Our target was a DUF1149 domain-containing protein from an unclassified Lactobacillus.

Target sequence: MHFRRQPIFVQAFHYDLSMRSPEDTTGIGVQLQKLYDDEIDQMGLKVPKGGSVMKVIIPFDFIPPQQNFDISGIMNQIVVIEGFDGKESELPEEAVKKLSRPIIELIETLTYEVTTLVLDKGINLNFVAKSEKAEDVDEVDDSESESE

Starting minibinder: SRFLEELRRRARELAAQGSDYPFFDILRAAREIARRLGVGPEEAARLTRQVLRENGAFPVDFDPDDSTLRRLFAR

The two are predicted to dock like this:
């Protein structure tokens, strides 16, 4: 499965001082929306045989550990997927992780940059570093293996 | 299961209404149903992940040893 990505679109990013408890937040999700011929044509995209186009939508609303602010917003990325033409629900979990990774990295980067400026203390969420344990194993193998 | 049937029904209603944030909306519904039916956090998390997936939505788990959904339902 191979991905060709459009630029990330940041629809919203909010840093807000918060009195909410973490229970009142939902975390980070991934919403996949398969696009169809009319939408794809309007974007000027070409889809290879056996491929598809997905809109990767990541809503987020969370309070970093031991902090008194929330990070919330929504970002999306249009991705052309080569080697998969099924429904969103049929994507393997590893593929969903790979689809979402650039947006997750951007959430981390923006959080670090904003907190560096407004708190004089960059907050590092480390989302990608935790996820990379499985990818580093796959990357080191450098084979057709897609082990967890 | 009754949890799965009710959550699927709610997810279809949300889709028919044109929900912009099915991840958030399905999670909120799942917590309400789990409390009402007394479903434990492990089972609620597993079944909710299934309904989310059926609707093209996926929770992000950054810790492989600790499910975000299970923690949301454990409360």
């Amino acid at each position: 499965m191979h991905f060709r990505r459009q630029p990330i679109f940041v629809q919203a990013f909010h840093y807000d001082l918060s009195m909410r408890s973490p229970e009142d937040t939902t975390g980070i999700g991934v919403q996949l929306q398969k696009l169809y011929d009319d939408e794809i044509d309007q974007m000027g995209l070409k889809v290879p045989k056996g491929g598809s186009v997905m809109k990767v939508i990541i809503p987020f609303d969370f309070i970093p550990p031991q902090q008194n602010f929330d990070i919330s917003g929504i970002m999306n990325q249009i991705v052309v997927i080569e080697g998969f033409d099924g429904k969103e629900s049929e994507l393997p979990e590893e593929a969903v992780k790979k689809l979402s990774r650039p947006i997750i990295e951007l959430i981390e980067t923006l959080t670090y940059e904003v907190t560096t400026l407004v708190l004089d203390k960059g907050i590092n969420l480390n989302f990608v570093a935790k996820s990379e344990k499985a990818e580093d194993v796959d990357e080191v193998d450098d084979s057709e293996s897609e082990s967890e | 299961s009754r949890f799965l049937e009710e959550l699927r029904r709610r997810a279809r209603e949300l889709a028919a209404q044109g929900s912009d944030y099915p991840f958030f909306d399905i999670l909120r519904a799942a917590r309400e149903i789990a409390r009402r039916l007394g479903v434990g956090p492990e089972e609620a998390a597993r079944l909710t992940r299934q309904v989310l997936r059926e609707n093209g939505a996926f929770p992000v788990d950054f810790d492989p040893d600790d499910s975000t959904l299970r923690r949301l339902f454990a409360r």

All the structures and binding effects here were inferred by computation, and none was measured.

We began with F23Y/E54D/V60A/L72M, and what happened to predicted binding was that it dropped sharply. In the parent, the best design so far, binder F23 lay against target I28, G29 and Q31, while binder V60 paired its backbone with target I28 and covered I28 and G29. Alanine offers less surface for that job, but the candidate could not be placed reliably, so no single mutation could be blamed.

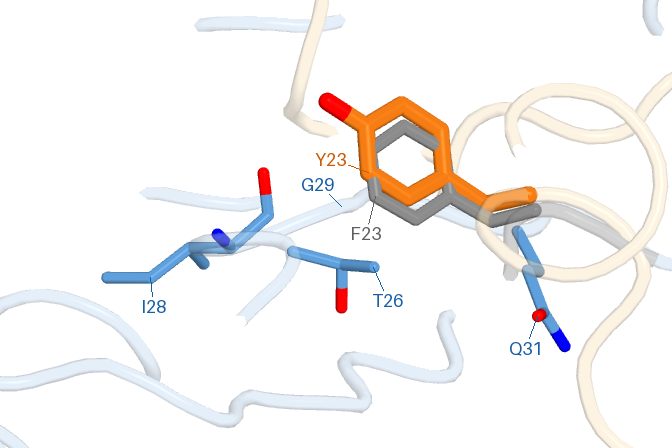
F23Y overlaid on the parent's pose near target T26, I28, G29 and Q31, with the old side chain gray, the new one orange and target residues blue. These views use one predicted model apiece and draw its polar contacts as dashes; some don't hold up in repeat predictions, and the text doesn't count them.

The starting binder was next modified through D20N/F23Y/F58L/P59S, and its predicted affinity held steady. Binder Y23 kept the phenylalanine's contacts and added a hydrogen bond to the backbone of target T26. Binder L58 kept its backbone bond to target V30, but its side chain left V30 and L32 and sat against E93 and V96. Gains and losses may have cancelled, and the parent stayed.

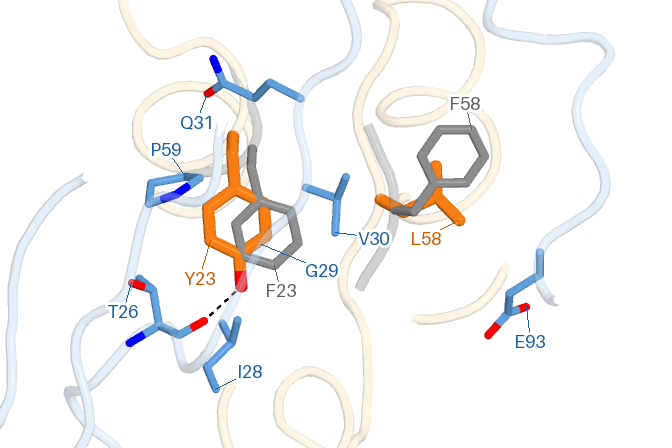
F23Y and F58L with target T26, I28, G29, V30, Q31, P59 and E93.

For F62N/T68F, the computed binding call was an improvement. Binder loop residue 62 let go of target I28 but still touched F127. On the binder's fourth helix, T68 had made no lasting contact, whereas F68 reached target T26 and G27. Glycine leaves backbone exposed for a flat ring to cover, which plausibly helped, though neither mutation was tried alone. Both were carried forward.

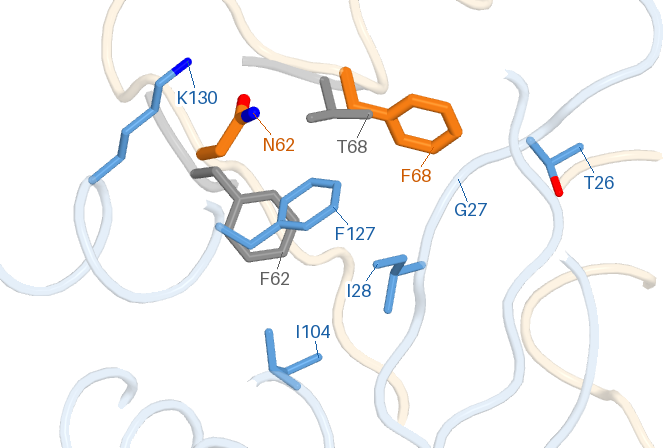
F62N and T68F with target T26, G27, I28, I104, F127 and K130.

With Y21R/P22S/A57I/L72F, predicted binding went up. Binder S22 formed a backbone hydrogen bond with target Q31, where proline, which has no amide hydrogen, had only rested against it. On the binder's strand, I57 packed against that same glutamine, which alanine had hardly reached. Binder R21 kept tyrosine's contact with target I74, and F72 only grazed target T25. A closer fit around Q31 was a reasonable explanation, and this candidate became the parent.

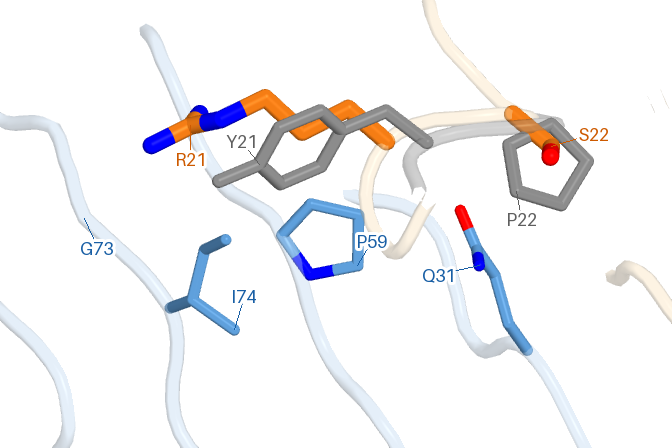
Y21R and P22S with target Q31, P59, G73 and I74.

We then came to S19A/D20E/L27F, and modelled affinity fell steeply. The longer binder E20 exchanged its contacts with target Q31 and I57 for Q11 and I74, while binder A19 took up a backbone bond to Q31. Binder F27, on the second helix, pressed against target T26, which leucine had only brushed. A shifted loop or a crowded helix might have been responsible.

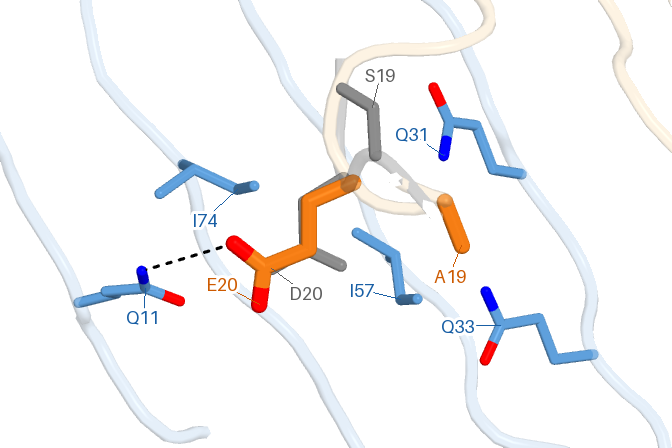
D20E and S19A with target Q11, Q31, Q33, I57 and I74.

The call on D20P/F58Y/N62G/R75Q was that predicted binding was about unchanged. Binder P20 preserved the backbone bond to target Q31. Binder Y58 stayed against target L32 and V96, and its hydroxyl offered a hydrogen bond to the backbone of E88. Binder G62 largely withdrew from target F127 and K130, and Q75 lost target P22. Either aromatic ring seemed to suit position 58, but the parent was retained.

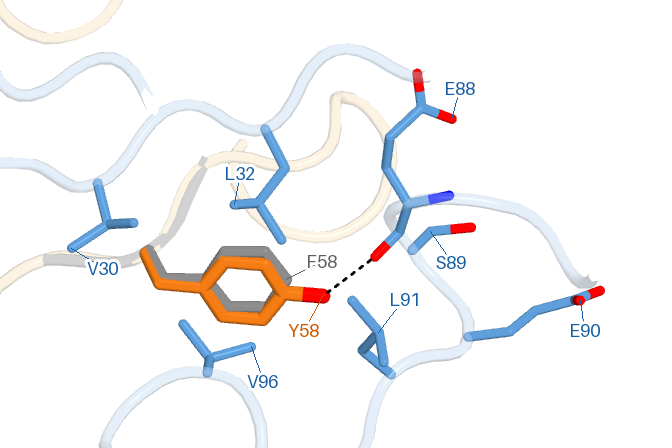
F58Y with target V30, L32, E88, S89, E90, L91 and V96.

What L27Y/E54L did to computed binding was to lower it greatly. Binder Y27 packed against target T26, while L54, on the third helix, skimmed target S89 just as glutamate had. The contacts did not explain so large a loss. Still, this was another aromatic at binder position 27 in a poor candidate, suggesting that bulk was unwelcome there.

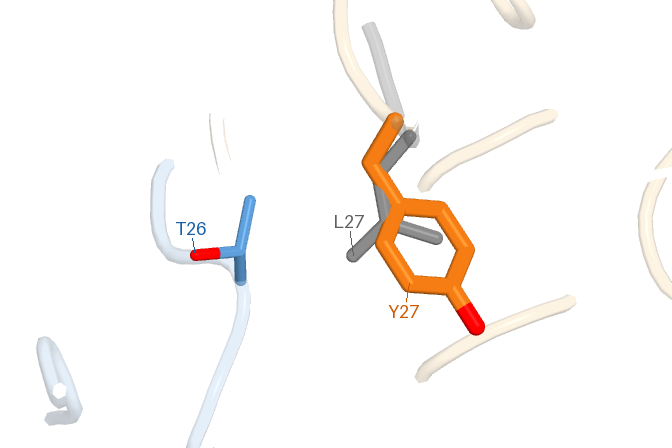
L27Y beside target T26.

When the binder was modified through F24H/G56P/R75A, its predicted affinity plunged, and no dependable pose emerged. In the parent, binder F24 spanned target T26, G27, P59, F60 and D61, a patch that the more polar histidine might cover less well. Binder G56 shared a backbone hydrogen bond with target L32, and proline would restrict that loop's shape. Either could have been costly.

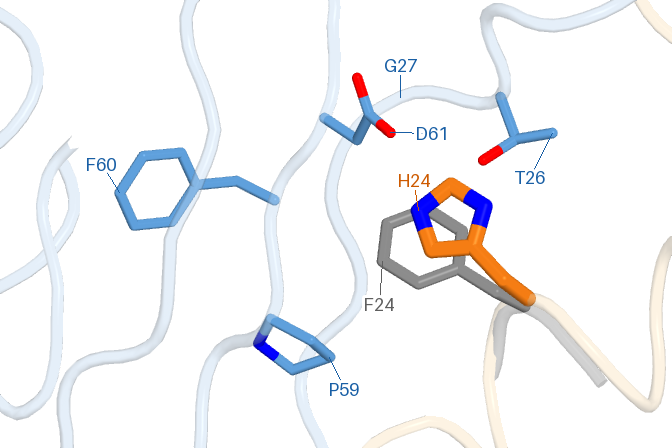
F24H overlaid on the parent's pose, with target T26, G27, P59, F60 and D61.

For E54D/I57L/F58L/V60I, the predicted call was much weaker binding. Binder L57 still met target Q31, and I60 extended from target I28 to V30 and I104. But binder L58 lost target L32, and binder R53 lost its bond to the backbone of target S89. Since F58L had been tolerated in other company, the combination may have mattered, perhaps because leucine at 57 favors a strand less than isoleucine does.

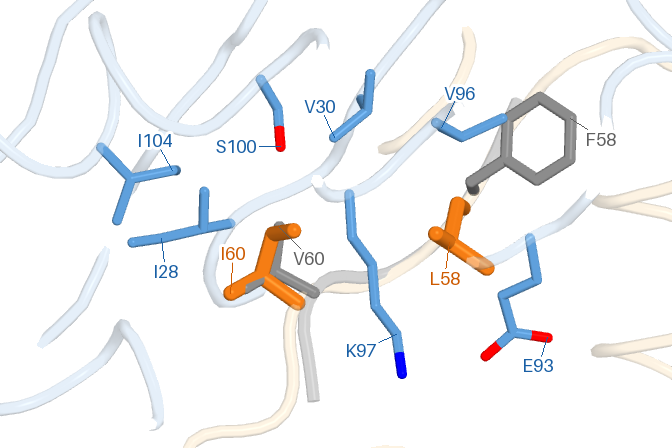
F58L and V60I with target I28, V30, E93, V96, K97, S100 and I104.

With D20N/R53Y, modelled binding went down. Binder N20 kept aspartate's contacts and added target I74. Binder R53 had hydrogen-bonded to the backbone of target S89 and L91, as a long, flexible donor readily can, whereas Y53 made only glancing contact with S89 and E93. D20N had already appeared in a neutral candidate, making tyrosine the likelier culprit.

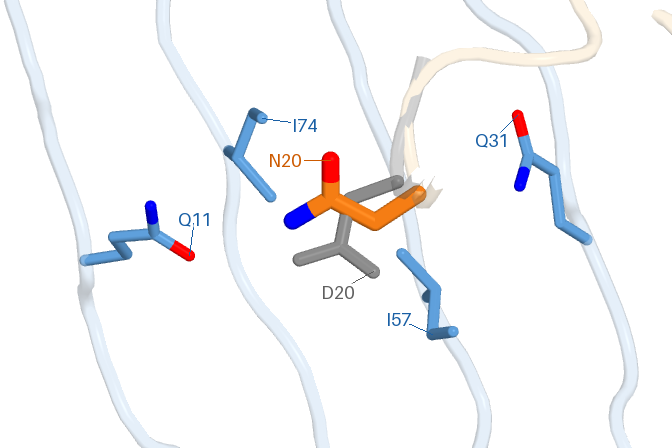
D20N with target Q11, Q31, I57 and I74.

Through S22T/F23D/F24W/R53A the binder changed again, and its expected affinity fell a long way. The candidate had no trustworthy pose, so we could reason only from the parent. Aspartate put a charge where binder F23 had covered target I28 and G29, tryptophan enlarged the neighboring ring, and alanine removed the arginine's hydrogen-bond donors. Their separate costs remained unknown.

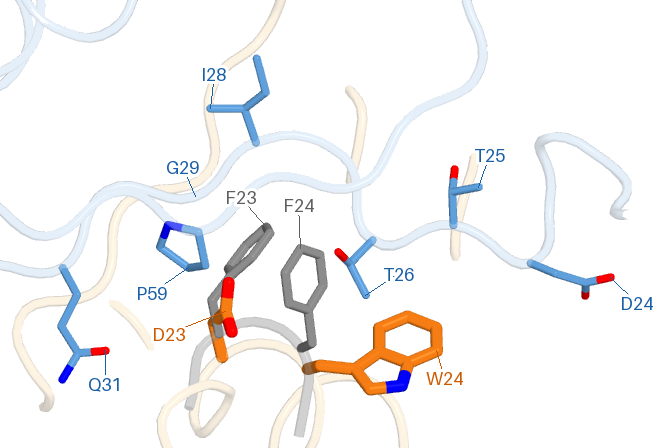
F24W and F23D with target D24, T25, T26, I28, G29, Q31 and P59.

The prediction for S22Q/R53H/I57Q/N62D was binding on a par with the parent, which we kept. Binder Q22 retained the backbone bond to target Q31, Q57 still lay against that residue, and D62 stayed on target F127. Binder H53 gave up the hydrogen bonds to target S89 and L91. Those bonds were apparently dispensable, so the earlier loss with tyrosine probably involved more than their removal.

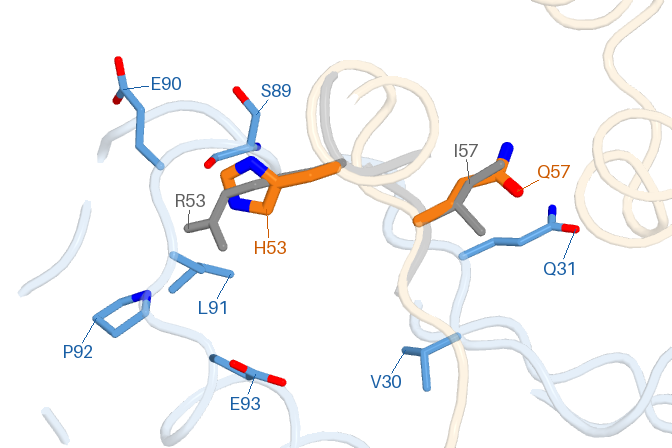
R53H and I57Q with target V30, Q31, S89, E90, L91, P92 and E93.

What happened with F24V/I57V/F58L/N62A was that predicted binding went far down. Binder V24 reached only target T26, abandoning G27, P59, F60 and D61, and binder L58 again left target L32. Binder V57 and A62 still touched target Q31 and F127, respectively. Shrinking both aromatic side chains together likely left too little nonpolar surface buried.

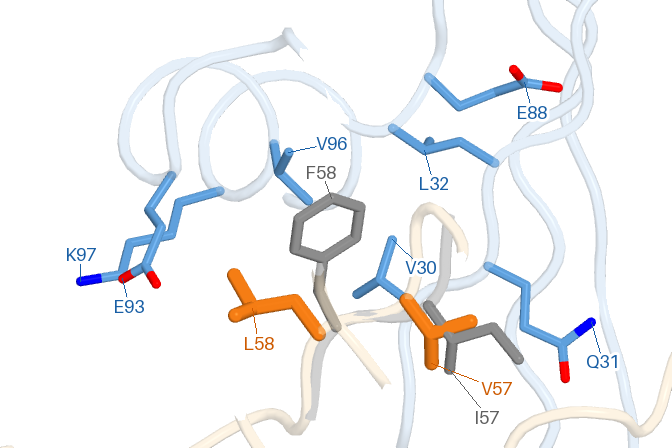
F58L and I57V with target V30, Q31, L32, E88, E93, V96 and K97.

The parent was next altered through G56M/N62Y, and its computed affinity fell. Binder M56 kept the backbone bond to target L32 and added packing against L32, E88 and S89, while Y62 touched target F127. However, binder R53 lost its hydrogen bonds to the target, and binder F23 stopped packing against target Q31. A side chain in glycine's place may have nudged the partners out of alignment.

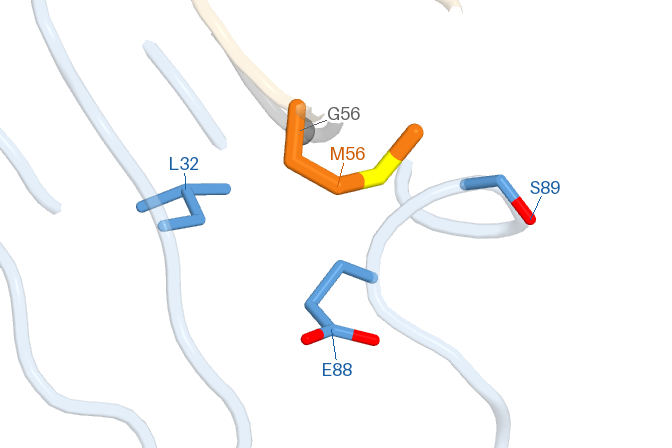
G56M with target L32, E88 and S89.

For R53T/V60I, the modelled call was no real change, and neither mutation was kept. Binder I60 preserved backbone pairing with target I28 and reached further, to V30, I104 and F127, a nonpolar patch suited to isoleucine. Binder T53 lost the bonds to target S89 and L91. Extra packing may have offset that loss, or both mutations may have mattered little.

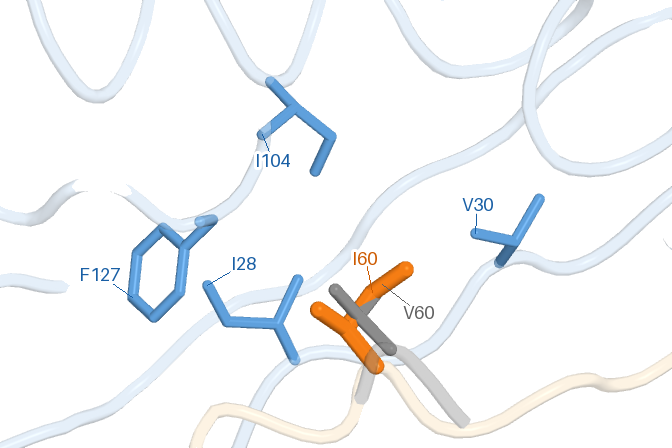
V60I with target I28, V30, I104 and F127.

With R21W/F24N/R53H/N62A, expected binding declined. Binder W21 added target P59 to its contact with I74, H53 kept a bond to the backbone of target S89, and A62 stayed on target F127. Binder N24 hydrogen-bonded to target T26 but vacated the rest of phenylalanine's patch. A small polar group was probably a poor substitute for that broad ring.

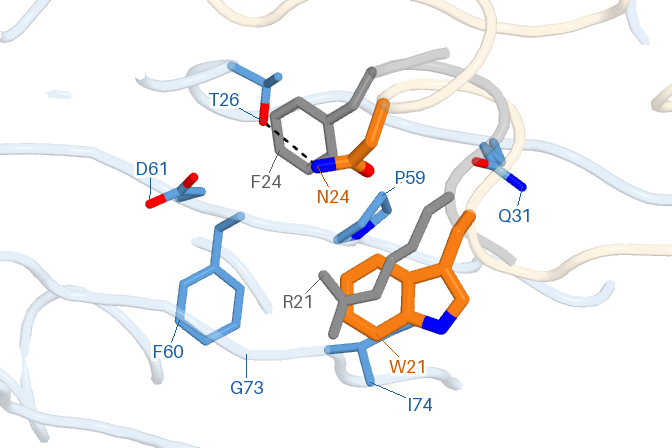
F24N and R21W with target T26, Q31, P59, F60, D61, G73 and I74.

When D20E/I57L/F58I/D63N went into the binder, its predicted affinity dropped heavily. Binder E20 formed a salt bridge with target K55 but lost its backbone bond to Q31, and binder F23 lost its hold on Q31 too. Binder L57 still touched that glutamine, I58 left target L32, and N63 stayed clear of the target. The new charge pair apparently could not compensate for the loosening around Q31 and L32.

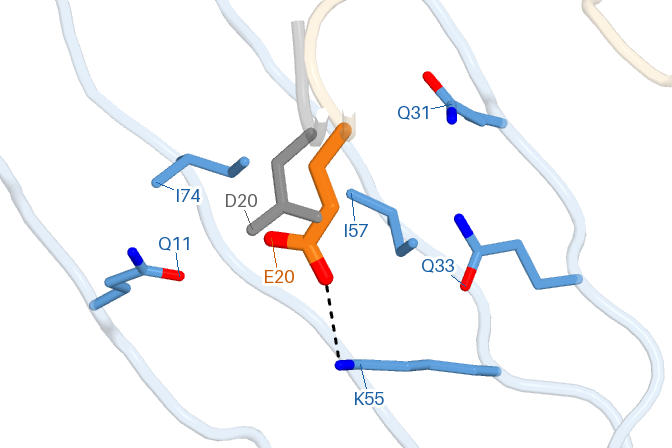
D20E with target Q11, Q31, Q33, K55, I57 and I74.

The call on A15V/P41V/P64E was improved predicted binding, and all three mutations were kept. Binder positions 15 and 41, on the first and third helices, had no consistent target contact before or after. Binder E64, in a loop, only just reached target K130. Opposite charges may have helped, or the binder's own fold may have benefited, but the contacts did not account for the gain.

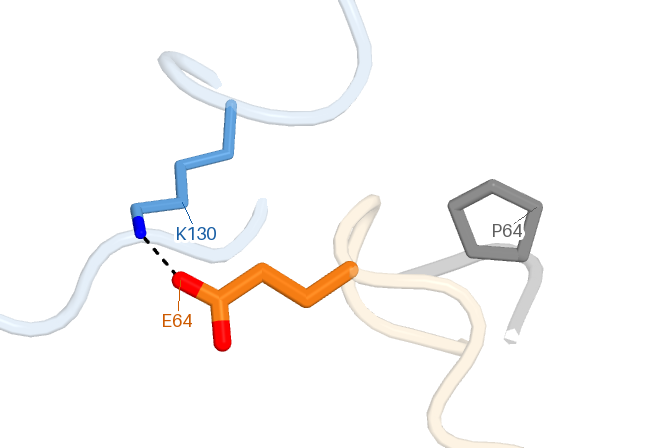
P64E near target K130, with the previous binder overlaid on the new pose.

That candidate was the best overall. It carried A15V/Y21R/P22S/P41V/A57I/F62N/P64E/T68F/L72F, had a confidently modelled interface, and was predicted to bind far better than the starting design.

Final sequence: SRFLEELRRRARELVAQGSDRSFFDILRAAREIARRLGVGVEEAARLTRQVLRENGIFPVDNDEDDSFLRRFFAR

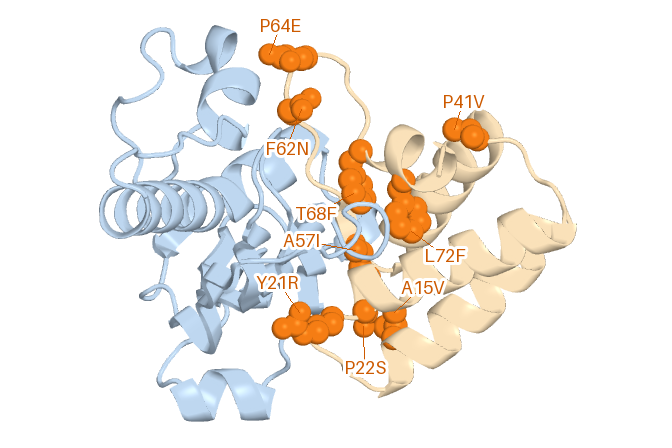
The final complex, with the target pale blue, the binder pale orange and side chains that differ from the start as orange spheres.

So what did this target want? The predictions favored a binder that gripped the target strand from I28 to L32 by its backbone, with binder positions 56, 58 and 60 bonding to L32, V30 and I28, and binder positions 20, 22 and 23 bonding to Q31. Around that framework they favored aromatic side chains: binder F23 over target I28 and G29, F24 across target G27, P59, F60 and D61, phenylalanine or tyrosine at 58 against target L32 and V96, and F68 over target T26 and G27. Glycine suited binder position 56, isoleucine or glutamine 57, and valine or isoleucine 60. Binder R53 reached the backbone of target S89 and L91, but histidine and threonine were tolerated there, and position 62 accepted several small residues.

The predictions argued against replacing binder F24, G56 or E54, and against charge at 23, aromatics at 27, glutamate at 20, tyrosine at 53 and leucine at 57. Each of these appeared only alongside other mutations, so the individual warnings remained inferences. Above all, the predictions favored preserving the backbone pairing and the rings around it, since new contacts elsewhere often failed to make up for disturbing them.